Scientist: Which surface of this bacterial protein-glutamate methylesterase does the antibody Fv cover?

The target sequence is: MPPVFTRSFAERLNAMSRLDVKEAETGDRILRGTVLIAPGNKHMEIRRNGAMYYVDIVDGPMVNFVRPSVDVMFRSVAKYAGKNAVGIILTGMGEDGARGLLEMKKAGAYTIAQDEASSVVFGMPKRAVELGGVDRVASLKEIISLLSTL

The starting design is: VH: EVQLVESGAEVKKPGASVKVSCKASGYTFTSYEIHWVRQAPGQRLEWMGWILPRFGWTKYSQKFQDRVTITRDTSASTAYMELSSLRSEDTAIYYCARVQKYYSERRPGYLVYTLYYWGQGTLVTVSS VL: QSALTQPASVSGSPGQSITISCTGTSSDVGLIDYISWFQQHPGKAPKLMLYDVSDRASGVSSRFSGSKSGNTASLTISGLQAEDEADYYCSSFGSSSELVFGGGTKLTVL

Co-folded model of the target and the binder:
Amino acid sequence: MPPVFTRSFAERLNAMSRLDVKEAETGDRILRGTVLIAPGNKHMEIRRNGAMYYVDIVDGPMVNFVRPSVDVMFRSVAKYAGKNAVGIILTGMGEDGARGLLEMKKAGAYTIAQDEASSVVFGMPKRAVELGGVDRVASLKEIISLLSTL
Amino acid sequence: EVQLVESGAEVKKPGASVKVSCKASGYTFTSYEIHWVRQAPGQRLEWMGWILPRFGWTKYSQKFQDRVTITRDTSASTAYMELSSLRSEDTAIYYCARVQKYYSERRPGYLVYTLYYWGQGTLVTVSS
Amino acid sequence: QSALTQPASVSGSPGQSITISCTGTSSDVGLIDYISWFQQHPGKAPKLMLYDVSDRASGVSSRFSGSKSGNTASLTISGLQAEDEADYYCSSFGSSSELVFGGGTKLTVL
Repeated sequence: MPPVFTRSFAERLNAMSRLDVKEAETGDRILRGTVLIAPGNKHMEIRRNGAMYYVDIVDGPMVNFVRPSVDVMFRSVAKYAGKNAVGIILTGMGEDGARGLLEMKKAGAYTIAQDEASSVVFGMPKRAVELGGVDRVASLKEIISLLSTL
Repeated sequence: EVQLVESGAEVKKPGASVKVSCKASGYTFTSYEIHWVRQAPGQRLEWMGWILPRFGWTKYSQKFQDRVTITRDTSASTAYMELSSLRSEDTAIYYCARVQKYYSERRPGYLVYTLYYWGQGTLVTVSS
Repeated sequence: QSALTQPASVSGSPGQSITISCTGTSSDVGLIDYISWFQQHPGKAPKLMLYDVSDRASGVSSRFSGSKSGNTASLTISGLQAEDEADYYCSSFGSSSELVFGGGTKLTVL
């Protein structure tokens, strides 16, 4: 997503939910009740310091023809969070995130892909299922409901 | 080998509650949904709900949602179904079943769910 | 009352083929895309026969086959045998992850 769109998206989610939603900056900690959105044209990686998780916003080449890349983020989650994470891949064109979601599943995370019926473009979630990286397929409404119980 | 072993038959009076257990073995208990399905004598199968033990996520049938509670004990690899305010029409065999997931060969990119593994069934009799 | 409709009964003679239908309602057209079929003998738990419309569960005879057309899935049993006499249920997951069963079909082998 372009940088302006990602900030606008974060602001809209924050207004609609009880969660503290913001566009991510390097060093932001991942805390209960917060949502960090990767800024456009940058990558976001998850890091760990002891028992606490934070994000690192990095420059780099496009991955899977996109930046931010879901694969970059998911691979870092697999490495640093493992079974403590839930990975969710949503509607999108191409295959970005599919390999990273498989890595998360191999590391013990629970993995979810958006179903076809609720997808605008059933590309990324379809590819994730093809690679064997998905524990559950769910509609967008069901995914939102499941997240509210974490 | 995947096994689901249910608790023994129960006899209850109207207005009471029953709690049926389903002990799972042979797989990672937290990774797969457990469903509860009942069958009254001579009647069709009725889905009651499911639980995903990893997070305690549940979904209940609208018919039963006011009276059924599905829980689990991850340390004992056991799911539970509790049905309250029992009536005579709740006399049935209560099955637990575990979902099996398949990556569809017919439709690459689709995940298919079905109930491959079943418990032996628990007869609950509700009589006055 | 069920979103999946089956005939109450079907019958056939040994050696014949029979077909059991399972029709979805117009309000949930996706149910038929992922149909499973269960066989249930009296006093026994249901046994998975087919999943994903046409795939056989492990150990299930090739006499059992499945198909779909439009909003109807079909279970076909060829070379009918006495042991095939049972109740048969179709089933699918709804869009909100609820499990749906058809009303069941009693197969009688004459």

Colleague: It covers a hydrophobic patch where strands meet a helix, and a neighbouring stretch of exposed backbone flanked by charged residues. Nothing here is measured; structures and outcomes alike are computed predictions. Numbering is sequential along each chain and follows no antibody scheme.

Scientist: What does light-chain S96R do to binding?

Colleague: Nothing notable; predicted binding holds steady. Serine at this CDR-L3 position only grazes target Glu142, and arginine does no more despite its opposite charge. The starting design stays.

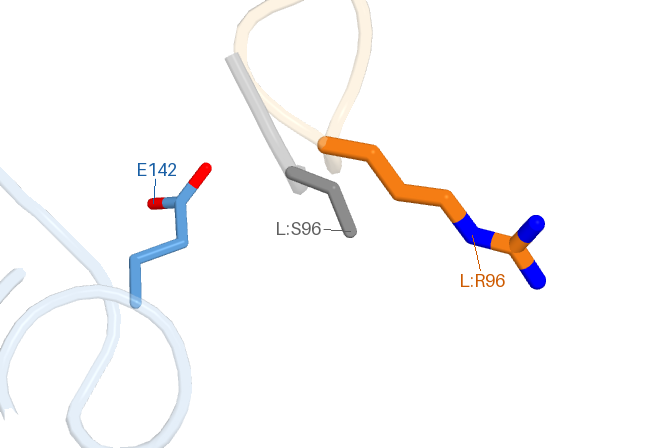
Light-chain S96R is shown by target Glu142, with the old side chain gray, the new one orange and the target blue. Only one of the repeated predictions is pictured each time, with dashes for its possible hydrogen bonds; only those that persist from model to model count as bonds in the text.

Scientist: Should heavy-chain W57Q be considered a gain-of-binding mutant?

Colleague: No, it is predicted to lose a great deal of binding. In CDR-H2, Trp57 lies against target Tyr110, Ile112, Leu146 and Leu150, and hydrogen-bonds to Thr149 and the Leu146 backbone. The mutant has no reliable placement, but a smaller, polar glutamine probably cannot cover that hydrophobic patch. Tryptophan stays.

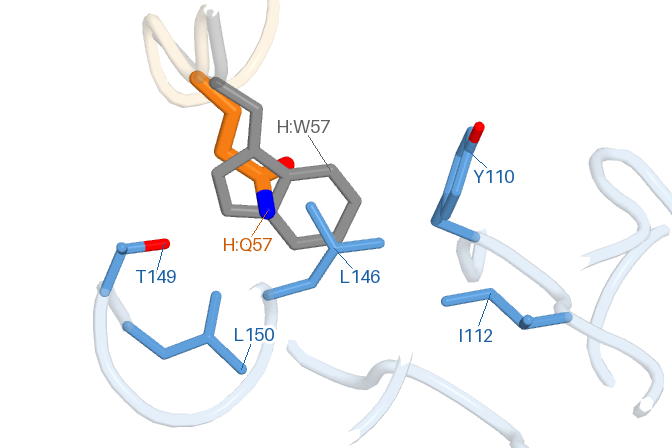
Heavy-chain W57Q is laid onto the earlier pose, with target Tyr110, Ile112, Leu146, Thr149 and Leu150.

Scientist: Does heavy-chain Y113R sacrifice binding strength?

Colleague: Yes, predicted strength falls sharply, and the mutation is dropped. Tyr113 in CDR-H3 hydrogen-bonds to the backbone of target Val137. Where arginine would sit is uncertain, though its positive charge may be unwelcome near target Arg136.

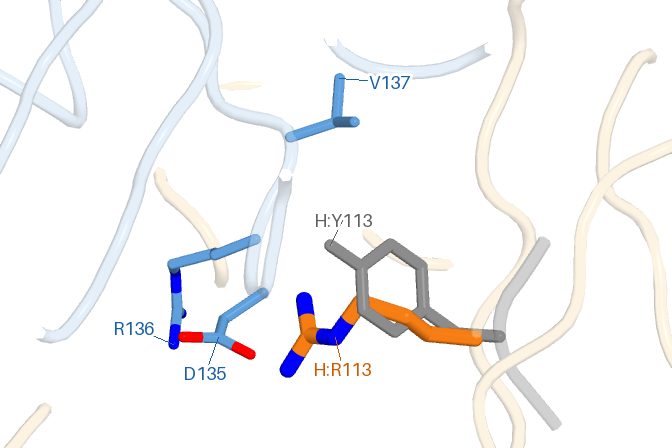
Heavy-chain Y113R is shown with target Asp135, Arg136 and Val137.

Scientist: What does heavy-chain Y110M do to binding?

Colleague: It greatly weakens predicted binding. This CDR-H3 tyrosine rests against target Glu116 and Phe122 and hydrogen-bonds to the glutamate. The mutant cannot be placed with confidence, perhaps because methionine offers neither a ring nor a hydroxyl. Tyrosine is retained.

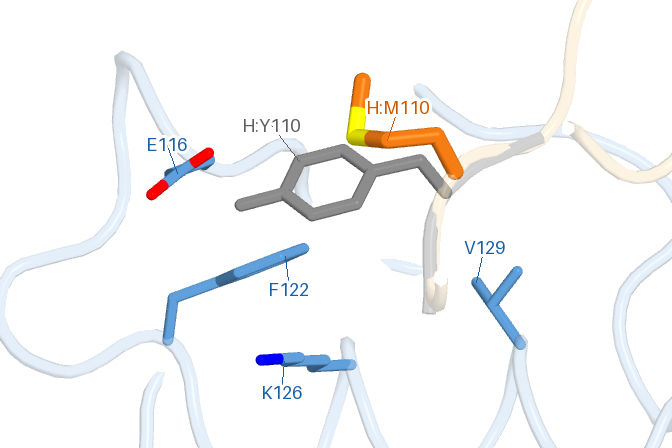
Heavy-chain Y110M is shown with target Glu116, Phe122, Lys126 and Val129.

Scientist: Does heavy-chain V99E with light-chain S95F count as a gain of binding?

Colleague: No, the modelled loss is large, and neither is kept. Heavy-chain Val99 in CDR-H3 has no steady target contact, and light-chain Ser95 in CDR-L3 only brushes target Ser139. Those contacts don't explain the loss, and the mutant's pose is unresolved. Either mutation could be responsible.

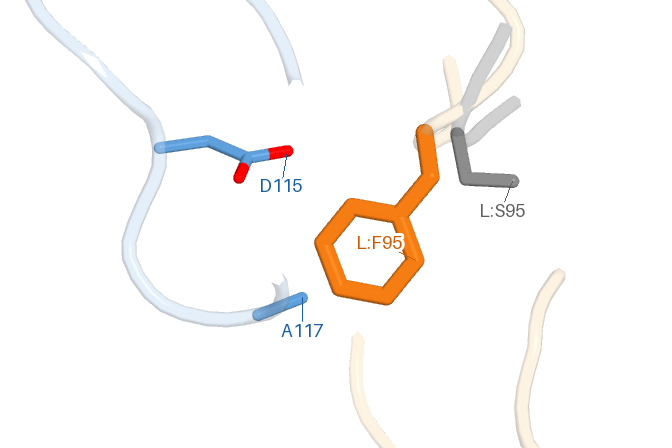
Light-chain S95F is laid onto the earlier pose, with target Asp115 and Ala117.

Scientist: Does heavy-chain Y113G with light-chain G30E sacrifice binding strength?

Colleague: No, predicted strength improves, making this the best design so far. Glycine gives up the hydrogen bond to the target Val137 backbone, while light-chain position 30, in CDR-L1, has no steady contact before or after. Target Glu116 loses its salt bridge with heavy-chain Arg107 and its packing with heavy-chain Tyr110. Target Arg136 loses a hydrogen bond with light-chain Ser97 and now has the like charge of heavy-chain Lys101 nearby.

The contacts therefore don't explain the gain, and neither mutation can be credited alone. The Tyr113 hydrogen bond does look dispensable, which suggests that Y113R suffers from what arginine adds. Both mutations carry forward.

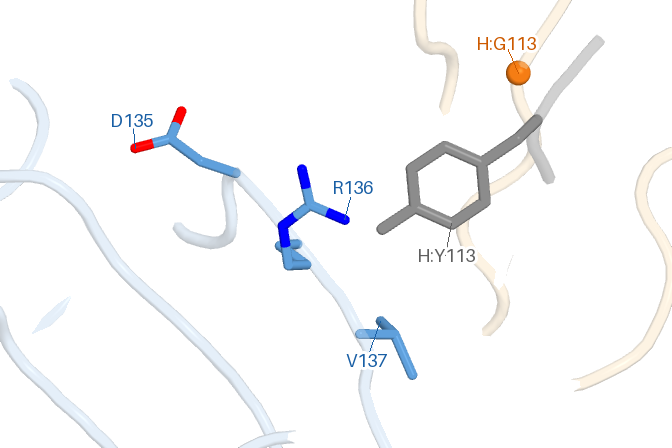
Heavy-chain Y113G is shown with target Asp135, Arg136 and Val137.

Scientist: What do heavy-chain R54K and F55L together do to binding?

Colleague: They weaken predicted binding severely. In CDR-H2, Arg54 hydrogen-bonds to the backbone of target Lys83 and Gly108 and leans on target Tyr110, while Phe55 nestles against target Val86, Tyr110 and Leu150. No dependable pose emerges for the mutant. Lysine may not bridge those backbone groups as arginine does, and leucine may fill the patch less well, but the effects can't be separated. Both are dropped.

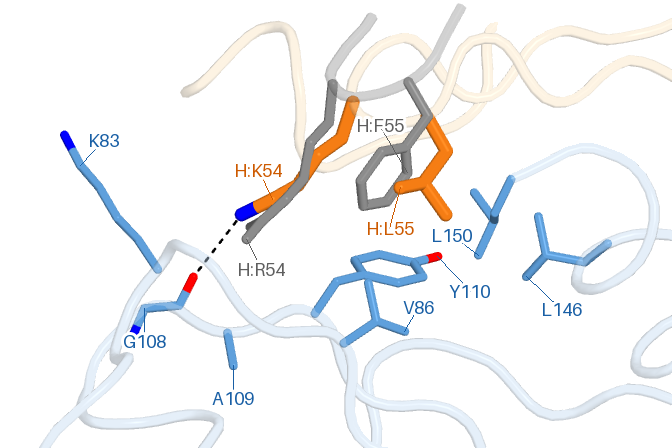
Heavy-chain R54K and F55L are shown with target Lys83, Val86, Gly108, Tyr110 and Leu150.

Scientist: Should heavy-chain L111I be considered a gain-of-binding mutant?

Colleague: No, it is expected to bind far more weakly, so leucine stays. Leu111 in CDR-H3 fits against target Arg136 and Val137, whereas the mutant's position is uncertain. Isoleucine is the same size but branches closer to the backbone, so shape probably matters here.

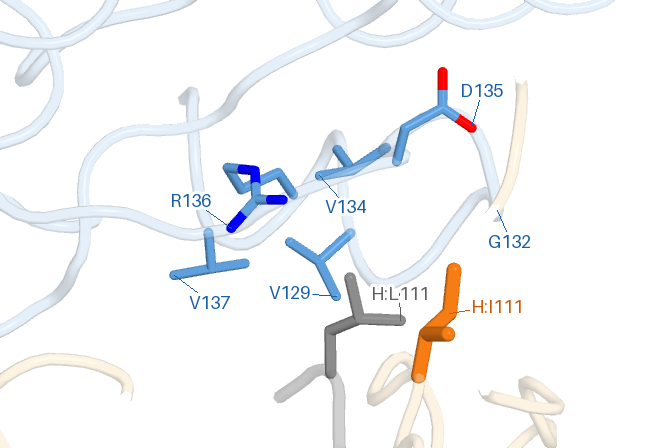
Heavy-chain L111I is laid onto the earlier pose, with target Val129, Val134, Asp135, Arg136 and Val137.

Scientist: Does heavy-chain L52K sacrifice binding strength?

Colleague: Yes, much of the predicted strength goes. Leu52 in CDR-H2 sits against target Tyr110. The mutant has no trustworthy pose, plausibly because lysine brings a charge to a hydrophobic contact near target Arg136. It is set aside.

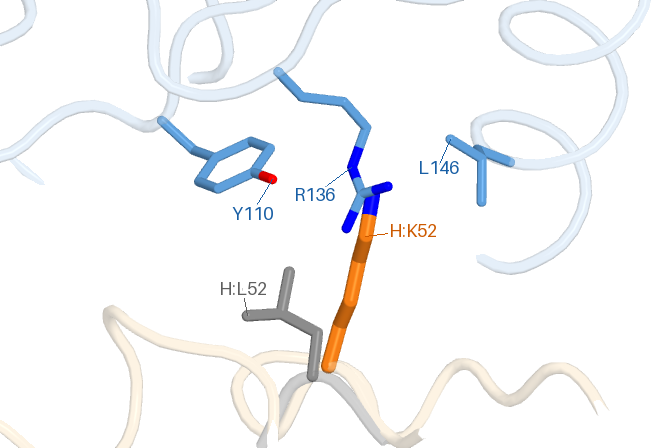
Heavy-chain L52K is laid onto the earlier pose, with target Tyr110, Arg136 and Leu146.

Scientist: What happens to binding with heavy-chain Y103S and Y110V?

Colleague: It is predicted to weaken greatly, and neither is kept. Tyr103 in CDR-H3 contacts target Val129 and Gly132, and hydrogen-bonds to target Lys105 and the backbone of Gly132 and Val134. Heavy-chain Tyr110 hydrogen-bonds to target Glu116. The shorter side chains may not reach these partners, but the mutant can't be placed reliably, and the pair doesn't show which change matters.

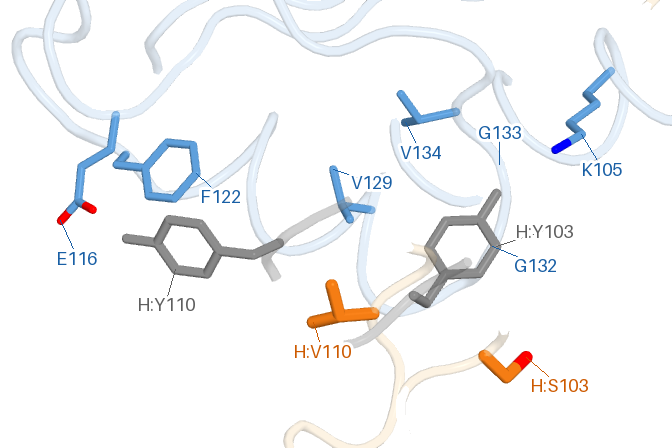
Heavy-chain Y103S and Y110V are laid onto the earlier pose, with target Lys105, Glu116, Phe122, Val129 and Gly132.

Scientist: Is heavy-chain Y103I a gain-of-binding mutant?

Colleague: Yes, it gains predicted binding and becomes the best design so far. Isoleucine loses the tyrosine's hydrogen bonds and only skims target Val129, Glu130 and Gly132, but heavy-chain Tyr110 regains its packing against target Glu116. A smaller hydrophobic residue may let the loop settle better. That casts suspicion on Y110V in the previous pair, although serine need not behave like isoleucine.

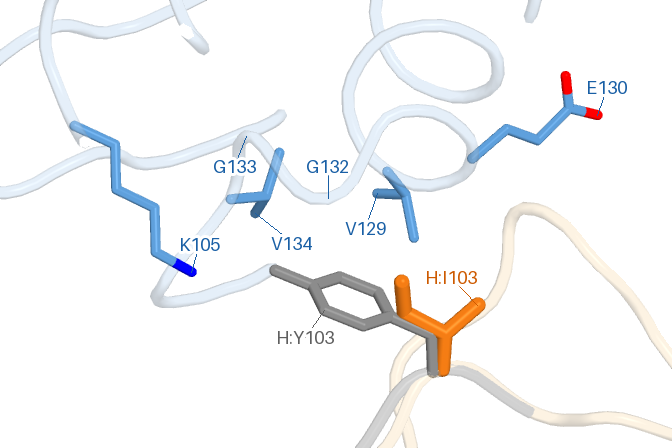
Heavy-chain Y103I is shown with target Lys105, Val129, Glu130, Gly132 and Val134.

Scientist: Does heavy-chain P108M cost binding strength?

Colleague: Yes, the computed cost is large, and proline stays. Pro108 makes only glancing contact with target Lys126 and Glu130, which hardly explains the loss. The mutant's pose is unclear; proline's rigid backbone may help shape CDR-H3.

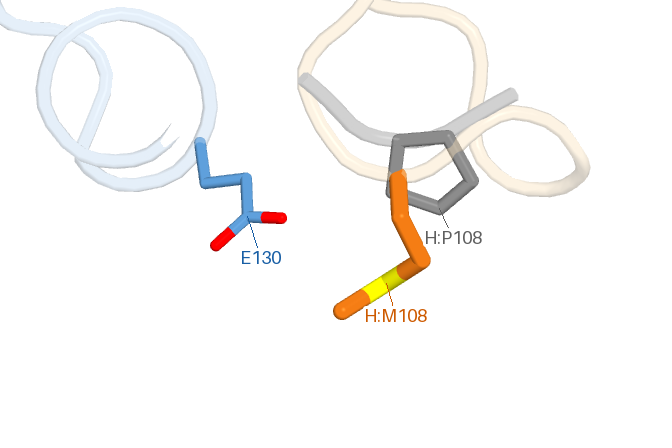
Heavy-chain P108M is laid onto the earlier pose, with target Glu130.

Scientist: What do heavy-chain R54W and W57F do to binding?

Colleague: They weaken predicted binding by a wide margin. Trp54 lies against target Val86 and Tyr110 but lacks arginine's backbone hydrogen bonds. Phe57 contacts target Ser145 and Leu146, giving up target Tyr110, Leu150 and the hydrogen bond to Thr149. The pose shifts, and heavy-chain Lys101 loses its hydrogen bond to the target Asp135 backbone. Aromatic packing alone seems insufficient, though neither mutation is isolated. Both are discarded.

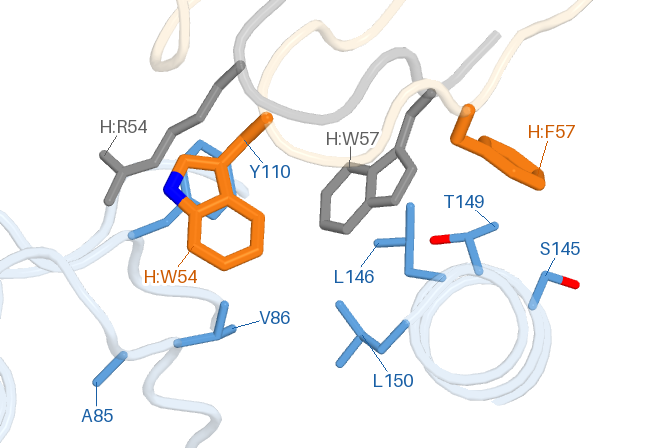
Heavy-chain R54W and W57F are shown with target Val86, Tyr110, Ser145, Leu146, Thr149 and Leu150.

Scientist: Should heavy-chain G109L with Y110T be considered a gain of binding?

Colleague: No, predicted binding is far weaker. In CDR-H3, Gly109 lightly touches target Phe122, Lys126, Val129 and Glu130, and leucine presses more firmly on the last two. Heavy-chain Leu111 also gains contact with target Asp135. However, heavy-chain Thr110 merely grazes target Val129 and Val137, losing the tyrosine's hold on Glu116 and Phe122. That loss may outweigh the new packing, consistent with Y110M, though replacing glycine could also strain the loop. Neither is kept.

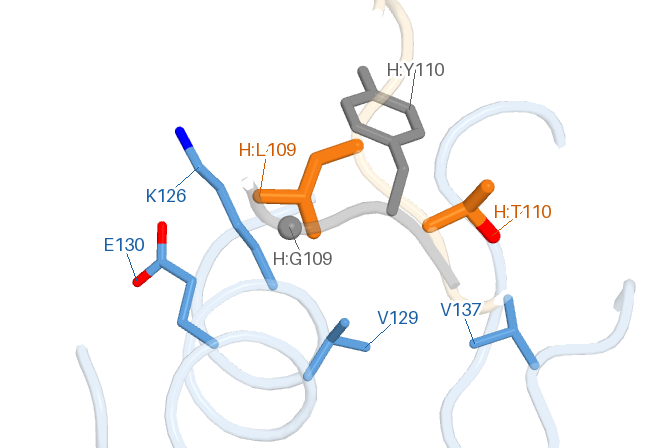
Heavy-chain G109L and Y110T are shown with the old binder laid onto the new pose, beside target Lys126, Val129, Glu130 and Val137.

Scientist: With heavy-chain Ile103 now in place, does heavy-chain L111I sacrifice binding strength?

Colleague: Yes, predicted strength again drops steeply, and leucine remains. It still sits against target Arg136 and Val137, while isoleucine again yields no convincing pose. The apparent preference for leucine's shape holds in both backgrounds.

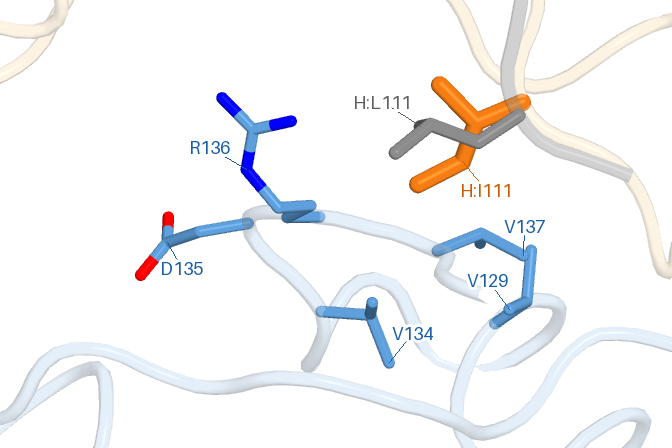
Heavy-chain L111I is shown with target Val129, Val134, Asp135, Arg136 and Val137.

Scientist: Which design is best overall?

Colleague: The one carrying heavy-chain Y103I and Y113G with light-chain G30E. Its predicted binding is far better than the starting design's, with moderate confidence in the modelled interface.

Its sequence is: VH: EVQLVESGAEVKKPGASVKVSCKASGYTFTSYEIHWVRQAPGQRLEWMGWILPRFGWTKYSQKFQDRVTITRDTSASTAYMELSSLRSEDTAIYYCARVQKYISERRPGYLVGTLYYWGQGTLVTVSS VL: QSALTQPASVSGSPGQSITISCTGTSSDVELIDYISWFQQHPGKAPKLMLYDVSDRASGVSSRFSGSKSGNTASLTISGLQAEDEADYYCSSFGSSSELVFGGGTKLTVL

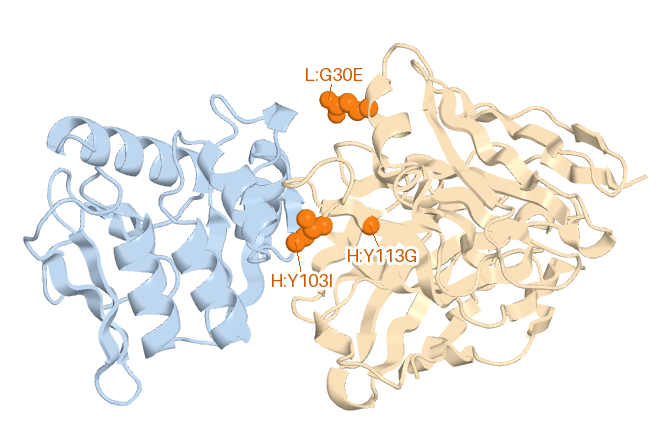
The final complex is shown with the target pale blue, the binder pale orange and the side chains that differ from the start as orange spheres.

Scientist: So what does this target want from a binder?

Colleague: The predictions favor covering target Val86, Tyr110, Leu146 and Leu150 with large hydrophobic side chains, here heavy-chain Leu52, Phe55 and Trp57, while heavy-chain Arg54 hydrogen-bonds to nearby backbone. In CDR-H3, they favor tyrosine at 110 against target Glu116 and Phe122, leucine at 111 against target Arg136 and Val137, and proline at 108.

Polar contacts surround these in the final model, although none is tested directly. Heavy-chain Glu33 and Arg107 form salt bridges with target Arg136 and Glu116, respectively. Heavy-chain Lys101 hydrogen-bonds to the target Asp135 backbone, and light-chain Ser97 to target Glu142.

Not every hydrogen bond needs keeping: isoleucine is favored over tyrosine at heavy-chain 103, as is glycine at heavy-chain 113 when paired with light-chain Glu30. In the heavy chain, the predictions argue against positive charge at 52 or 113, giving up the rings at 57 or 110, and even a change of branching at 111.